# Interface edits to a nanobody against a Bacillaceae thymidylate kinase-like protein

The nanobody (VHH) covered a patch of helix, strand and connecting loop on a thymidylate kinase-like domain-containing protein from Bacillaceae. This surface mixed aromatic and aliphatic side chains with charged groups and exposed backbone. All structures and binding outcomes were computational estimates, and none was measured.

Target sequence: MEMIILEGNECCFKSTVASKLNEKLDYPIIKGSSFELAQCNNEELYKHFIEFAKNKNVIMDRFIYSNQVYATLYKDYAILTDTQRKSIEEMVFDKAKVYYLYAPDEVIKKRIKSRGDEYVELDMVSKISEMYEQVMFQSGLKLRMLDTNEMTSDEIVEVILADI

Starting nanobody sequence: QVQLQESGGGLVQAGGSLRLSCTVSGRISSNSALGWFRQAAGKGREFVAAMDWDYGSAYHTDSVKGRFTISKDSAKNTMYLQMNSLKPEDTAVYYCAHGDTGWNIGNPDFYDNWGQGTQVTVSS

Predicted starting complex, target first:
């Protein structure tokens, strides 16, 4: 039983990798970050993540780590406590693998500009990447850091498939 | 059993360079990670850089990117940390470490074998 957790900043291939994994594994893609979660208080947020933690044979497009990163940087979002995060990690420990997809900040900024998304806050790219590093280094789950500037999405998928 | 020996530490002025070496005794298995961690006085052990031994893929923490470079010489079973543009904030005991799974390269709990450490002191 597998829970493949994809984490990362904007334009780090998460959607592409998720789609390719879905095609090869027939695992559903579940989003662990949404507008609905942004409106939760702490208790409601924790209950949502407990429900996500029950999933098996799935691709999680963001999970508890995105909550920590974005809630820390953007006010008005509820954040899981350290105890709550550890509890969720314990629930999924035997099935979950985390894949942090990253790139140098300047590469991310260039990709955002190429996409034509003028509403993305380019000055937040560095802050998000820095926070992701801190959050990822504290994870108690099996985790790989995968450089999307050095690897293609196909190579990343092959690494993930070799781990399961 | 894998054993690790660091060398190359010392005293250096800010802006200077040092190269640390980590020689590994025993066989480095496939999917192994080799990493550098550091511990400043009164602080916890902090990730610096690590590499996948087979592929040579490397990760450097943000505070050292562009200044430090991890590398290896597979024939000598030796990993290096080239440290350039050193700052007083880089002062610490530097440890090399080996993990046999390559998981969680930034988390010291996932490394099974550690060297004794080498002191790097950067004076202003």
């Amino acid at each position: 039983m597998e829970m493949i957790i994809l984490e990362g900043n904007e334009c780090c291939f998460k959607s592409t990798v998720a789609s390719k994994l879905n095609e090869k594994l027939d695992y559903p893609i579940i989003k662990g970050s949404s507008f609905e979660l942004a409106q939760c208080n702490n208790e409601e947020l924790y209950k949502h993540f407990i429900e996500f933690a029950k999933n098996k044979n799935v691709i999680m497009d963001r999970f508890i780590y995105s909550n920590q990163v974005y809630a820390t940087l953007y006010k008005d979002y509820a954040i899981l406590t350290d105890t709550q995060r550890k509890s969720i990690e314990e629930m999924v420990f035997d099935k979950a693998k985390v894949y942090y997809l990253y790139a140098p900040d300047e590469v991310i900024k260039k990709r955002i500009k190429s996409r034509g998304d003028e509403y993305v806050e380019l000055d937040m790219v560095s802050k998000i990447s820095e926070m992701y590093e801190q959050v990822m280094f504290q994870s108690g789950l099996k985790l790989r850091m995968l450089d999307t500037n050095e690897m293609t999405s196909d190579e990343i998928v092959e690494v993930i498939l070799a781990d399961i | 059993q894998v054993q690790l020996q660091e060398s190359g530490g010392g005293l250096v002025q800010a802006g200077g360079s040092l190269r640390l070496s980590c020689t590994v005794s025993g066989r480095i298995s496939s999917n192994s990670a080799l990493g550098w961690f550091r511990q400043a006085a009164g602080k916890g052990r902090e990730f610096v850089a690590a590499m996948d031994w087979d592929y040579g893929s490397a990760y450097h923490t943000d505070s050292v990117k562009g200044r430090f470079t991890i590398s290896k010489d597979s024939a000598k079973n030796t990993m290096y940390l080239q440290m350039n543009s050193l700052k007083p904030e880089d002062t610490a005991v530097y440890y090399c470490a080996h993990g046999d799974t390559g998981w969680n390269i930034g988390n010291p709990d996932f490394y099974d074998n550690w060297g004794q450490g080498t002191q790097v002191t950067v004076s202003s």

Residues are numbered sequentially along each chain, without an antibody numbering scheme. Every edit was made in the binder, and each candidate was built on and compared with the template, the best design up to that point.

## Candidate 1: W103Y+I105W

In CDR3, binder W103 lay against target K97, K142, L143, R144 and D163, and binder I105 against target M145. Predicted binding was greatly reduced, and no reliable pose emerged. Tyrosine may have covered too little of the broad patch, or tryptophan may have crowded the methionine.

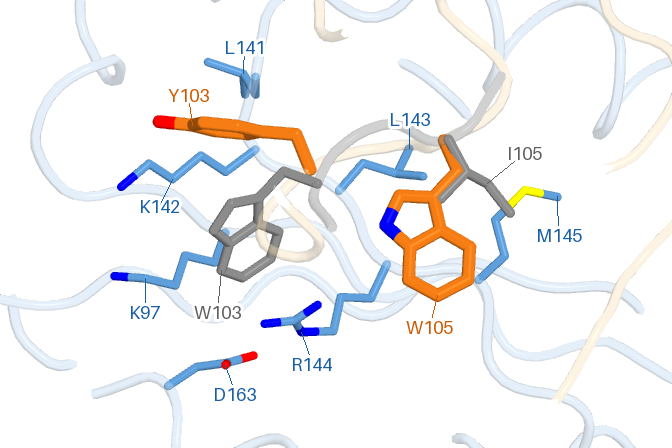
W103Y+I105W overlaid on the template pose near target K97, K142, R144 and M145, with old side chains gray, new ones orange and target residues blue. Here and below, any dashes link polar atoms that lie close in one sampled model; the discussion ignores those that don't recur across predictions.

## Candidate 2: G106K+N107Q

Within CDR3, G106 grazed target F137, and N107 hydrogen-bonded to the backbone of target S139. This pair sharply reduced predicted binding and left the pose uncertain. A charged lysine may have been poorly suited to the nonpolar surface around F137.

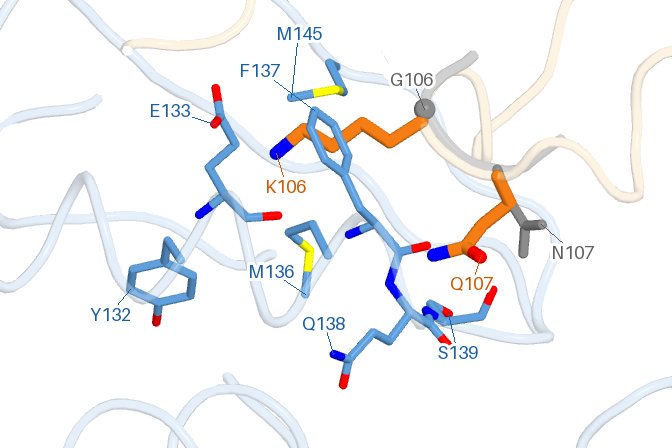
G106K+N107Q overlaid on the template pose near target M136, F137 and S139.

## Candidate 3: I105F+G106R+N107D

The original residues met target M145, F137 (lightly) and the S139 backbone, respectively. Predicted binding was strongly reduced, with no dependable placement. Arginine again brought charge to a nonpolar site, and aspartate lacks the hydrogen-bond donor of asparagine; either could have contributed.

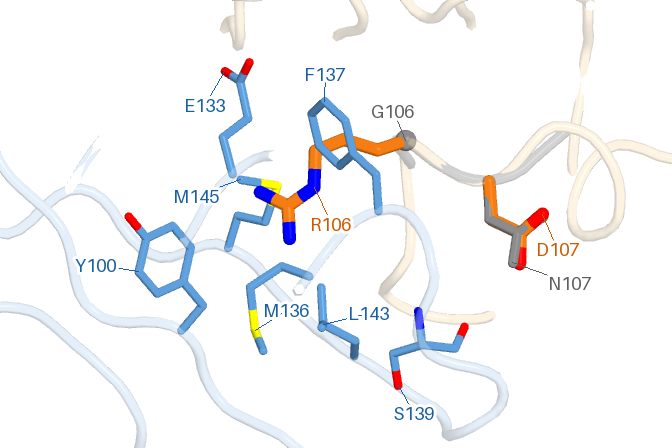
I105F+G106R+N107D overlaid on the template pose, showing positions 106 and 107 near target F137, S139 and M145.

## Candidate 4: W103Y+N104I+F110Y

Beside W103 and its broad patch, binder N104 hydrogen-bonded to the backbone of target S139, L141 and L143, while F110, also in CDR3, brushed target G140 and L141. Predicted binding was much reduced, and the pose was unresolved. Isoleucine cannot form side-chain hydrogen bonds, a plausible cost on top of the smaller ring at 103.

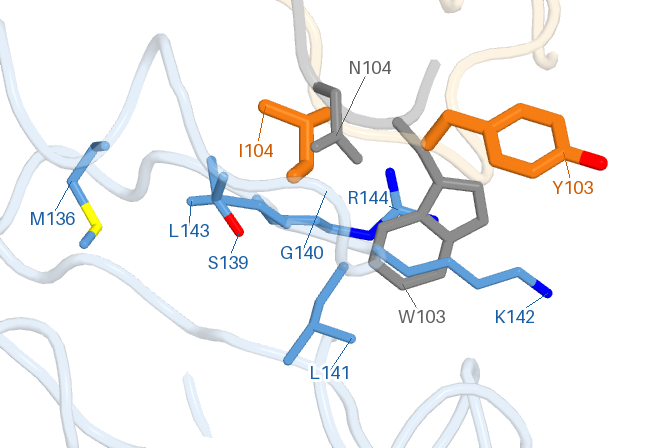
W103Y+N104I+F110Y overlaid on the template pose, showing positions 103 and 104 near target S139 and L141 to R144.

## Candidate 5: W103E+F110T

W103 spanned target K97, K142 and R144, among others, whereas F110 made only glancing contact. The candidate had greatly reduced predicted binding and no trustworthy pose. Although glutamate could complement those basic residues, their long aliphatic stems may have been better served by a flat ring.

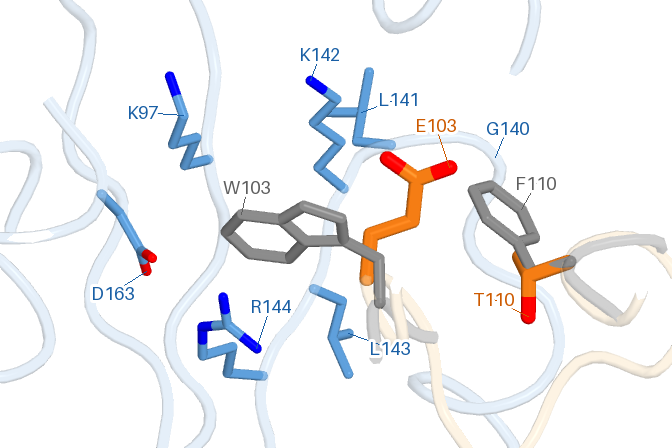
W103E+F110T overlaid on the template pose near target K97, L141, K142 and R144.

## Candidate 6: W103Q+I105K

These edits replaced the ring resting on target K142 to R144 and the isoleucine on target M145. Predicted binding was severely reduced, with no settled pose. Both new side chains were polar and flexible, which probably weakened nonpolar packing.

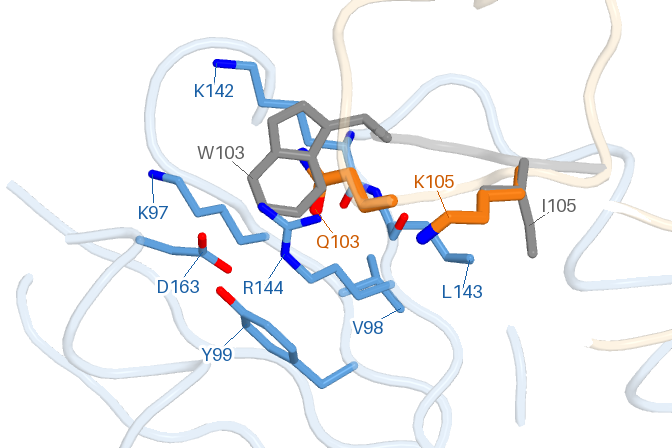
W103Q+I105K overlaid on the template pose near target K97, K142, R144 and D163.

## Candidate 7: W103Y+N104S+N107Q

W103 supplied packing, and both asparagines bonded to target backbone between S139 and L143. A large reduction in predicted binding followed, and the binder could not be placed reliably. Serine may have been too short to replace N104, although W103Y was also a recurring suspect.

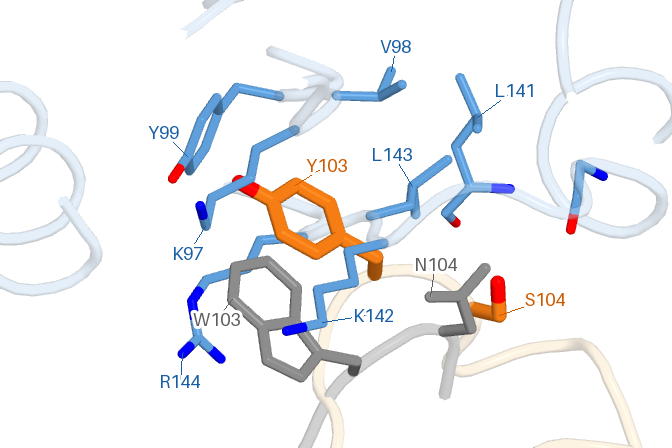
W103Y+N104S+N107Q overlaid on the template pose, showing positions 103 and 104 near target K97, S139, L141 and L143.

## Candidate 8: Y59F+I105N

In CDR2, binder Y59 rested on target Y102, E133, F137 and M145 and hydrogen-bonded to E133; I105 shared the M145 contact. Predicted binding was greatly reduced, without a credible pose. Losing the hydroxyl, placing a polar amide against methionine, or both may have been responsible.

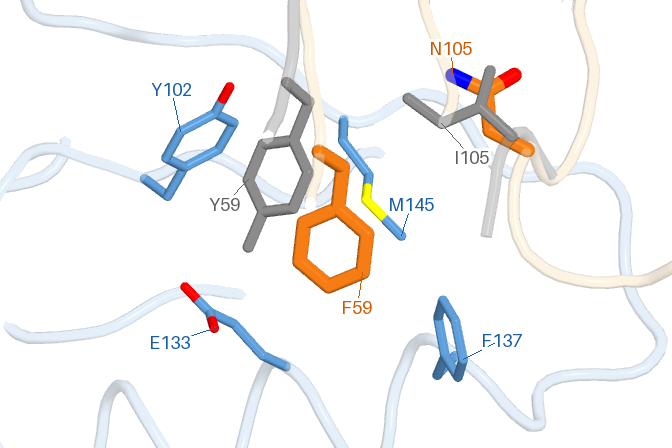
Y59F+I105N beside target Y102, E133, F137 and M145.

## Candidate 9: Y59F+F110D

Y59 both packed and bonded to target E133, while F110 skimmed target G140 and L141. Predicted binding was reduced. F59 kept the packing without the hydrogen bond, and D110 made no lasting contact. Binder D52 gained a salt bridge to target R144, but T61 lost its bond to target E133 and I105 left target M145. The milder loss suggested that I105N had contributed in candidate 8.

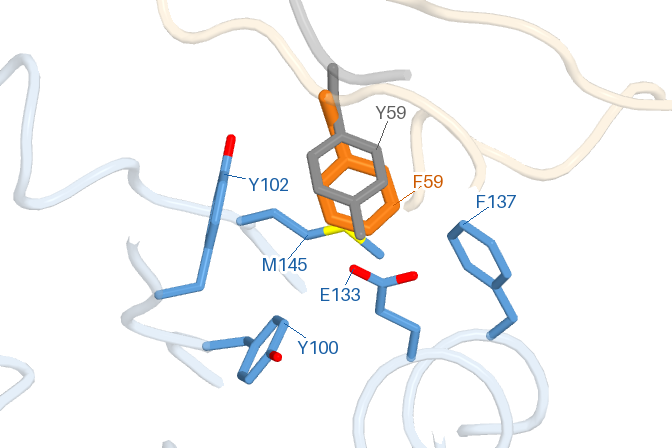
Y59F, from Y59F+F110D, beside target Y102, E133, F137 and M145.

## Candidate 10: Y59H+T101S

Y59 occupied the site around target E133 and F137, and T101 in CDR3 lightly touched target R144. Together the edits reduced predicted binding. H59 retained the packing partners and the E133 hydrogen bond, while S101 had no persistent contact. Binder T61 and N104 lost bonds to target E133 and S139, and other contacts formed, leaving the cause unclear.

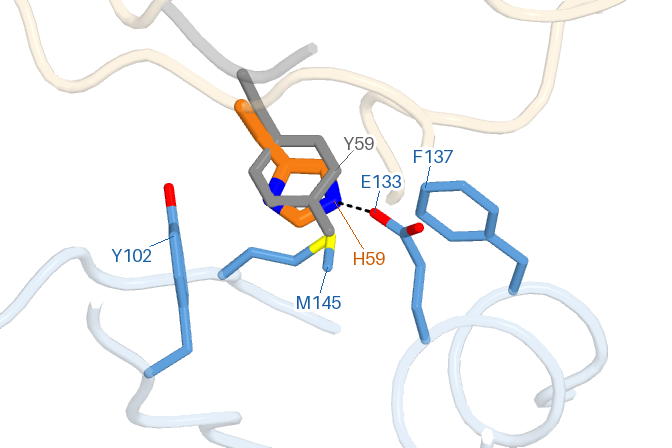
Y59H, from Y59H+T101S, beside target Y102, E133, F137 and M145.

## Candidate 11: T101Q+G106W

T101 and G106 made only marginal contact with target R144 and F137, respectively. Predicted binding was essentially unchanged, so the template was kept. W106 packed against target M136, F137, L143 and M145 and bonded to the F137 backbone, and the Q101 backbone bonded to R144. Losses elsewhere, including binder Y59 against target Y102, may have offset these gains. Bulk at 106 could evidently be accommodated.

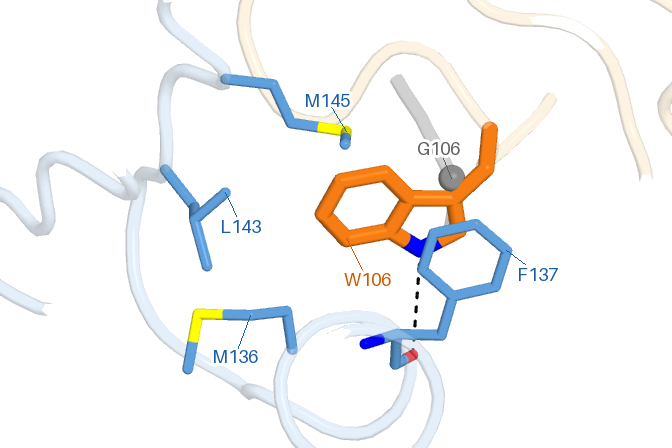
G106W, from T101Q+G106W, beside target M136, F137, L143 and M145.

## Candidate 12: D52E+G102W+N107Q

D52 in CDR2 had no stable contact, G102 in CDR3 grazed target R144, and N107 bonded to the target S139 backbone. Predicted binding was improved, and this candidate became the template. E52 formed a salt bridge with R144, and binder W102 packed against the same arginine. Q107 rested on target F137 and bonded to the backbone of F137 and S139, although binder N104 lost its S139 bond. Longer reach and an aromatic face for the arginine probably helped, but no edit was isolated. N107Q alone now seemed an unlikely explanation for candidates 2 and 7.

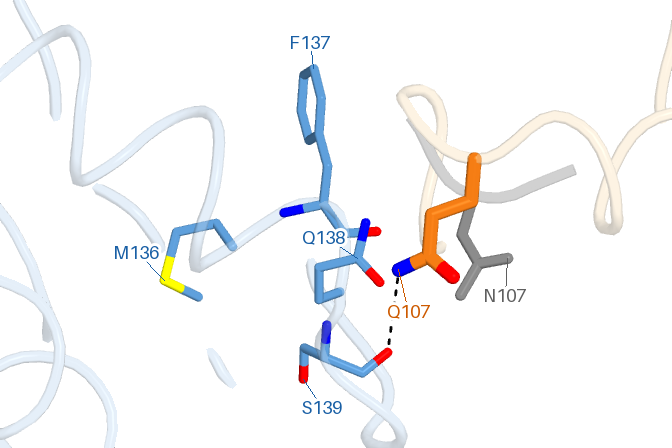
N107Q, from D52E+G102W+N107Q, beside target M136, F137, Q138 and S139.

## Candidate 13: Y59W+N104E+G106P

In the new template, Y59 still bonded to target E133, N104 to the backbone of target L141 and L143, and G106 bordered target F137. Predicted binding was drastically reduced, and the pose became uncertain. Glutamate cannot donate hydrogen bonds to backbone carbonyls, proline may have distorted CDR3, and tryptophan may have overfilled the Y59 site.

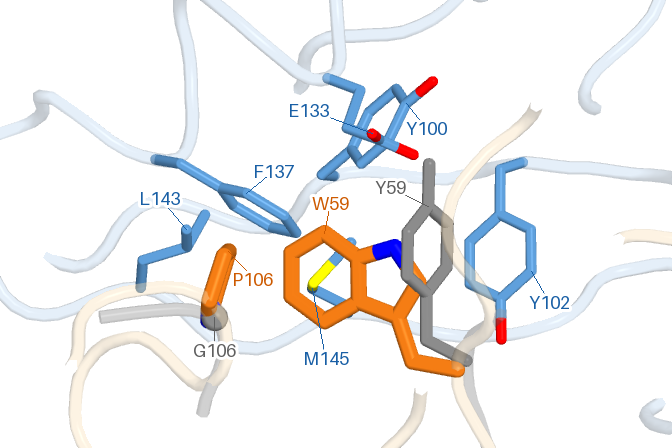
Y59W+N104E+G106P overlaid on the template pose, showing positions 59 and 106 near target Y102, E133, F137 and M145.

## Candidate 14: Y55R+F110G

Y55 in CDR2 brushed target R144 and V159, and F110 no longer made steady contact. The pair improved predicted binding and was carried forward. R55 sat near the like-charged R144, and G110 made no lasting contact, so the contacts did not explain the gain.

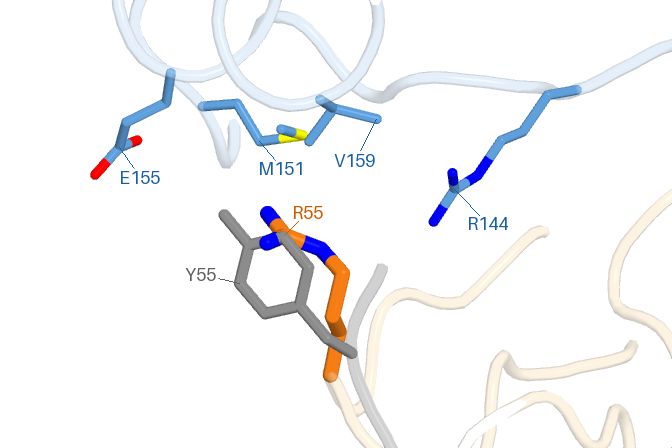
Y55R, from Y55R+F110G, beside target R144, M151, E155 and V159.

## Candidate 15: N31T+G99R

Neither binder N31 in CDR1 nor G99 in CDR3 engaged the target consistently. Predicted binding was improved, making this the new template. The replacements also lacked steady contacts; an indirect effect on loop shape was possible but not shown.

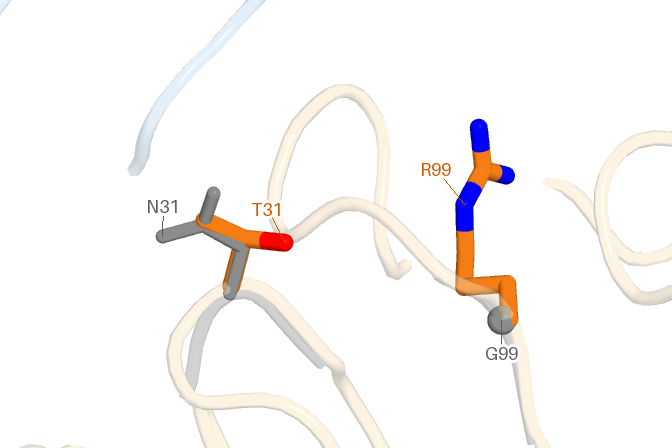
N31T+G99R, with no target residue close enough to be drawn.

## Candidate 16: W103I+G106F

W103 now covered target Y99 as well as K97, K142 to R144 and D163, while G106 skirted target F137. Predicted binding was greatly reduced, and the template was retained. I103 kept K142 to R144 but lost K97, Y99 and D163. F106 packed against target M136, F137, L143 and M145, while binder Y59 and Q107 lost their packing on F137. The smaller residue at 103 was a likely cause, and phenylalanine may also have displaced its neighbors.

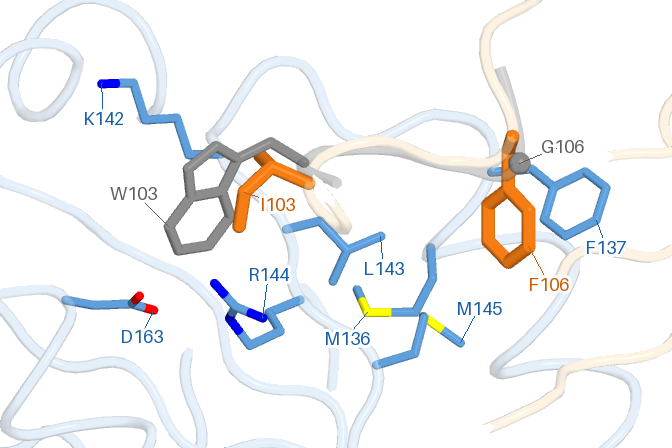
W103I+G106F beside target M136, F137, K142, R144, M145 and D163.

## Final design and preferences of the target

Candidate 15 was the best design, carrying N31T+D52E+Y55R+G99R+G102W+N107Q+F110G. Its predicted binding was greatly improved over the start, and its interface was modelled with confidence.

Final nanobody sequence: QVQLQESGGGLVQAGGSLRLSCTVSGRISSTSALGWFRQAAGKGREFVAAMEWDRGSAYHTDSVKGRFTISKDSAKNTMYLQMNSLKPEDTAVYYCAHRDTWWNIGQPDGYDNWGQGTQVTVSS

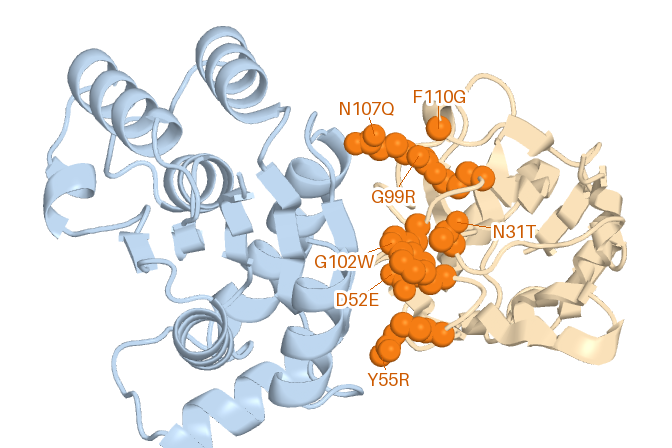
The final complex, with the target pale blue, the binder pale orange and side chains that differ from the start as orange spheres.

The predictions favored a broad tryptophan at binder 103, an asparagine at 104 to bond to the target backbone at L141 and L143, and an aliphatic isoleucine at 105 against target M145. They also favored tyrosine at 59, which combined packing around target F137 with a hydrogen bond to E133, supported by framework F47 and T61. Every candidate altering 59, 103, 104 or 105 had reduced predicted binding, though always with accompanying edits.

As a group, glutamate at 52 and tryptophan at 102 against target R144, with glutamine at 107 reaching the F137 and S139 backbone, were favored. Glycine sufficed at 106, where tryptophan brought no net gain and candidates with basic residues, proline or phenylalanine fared poorly. Overall, the predictions favored extending contacts around an intact core and avoiding the loss of its rings, nonpolar packing or hydrogen bonds to the target backbone.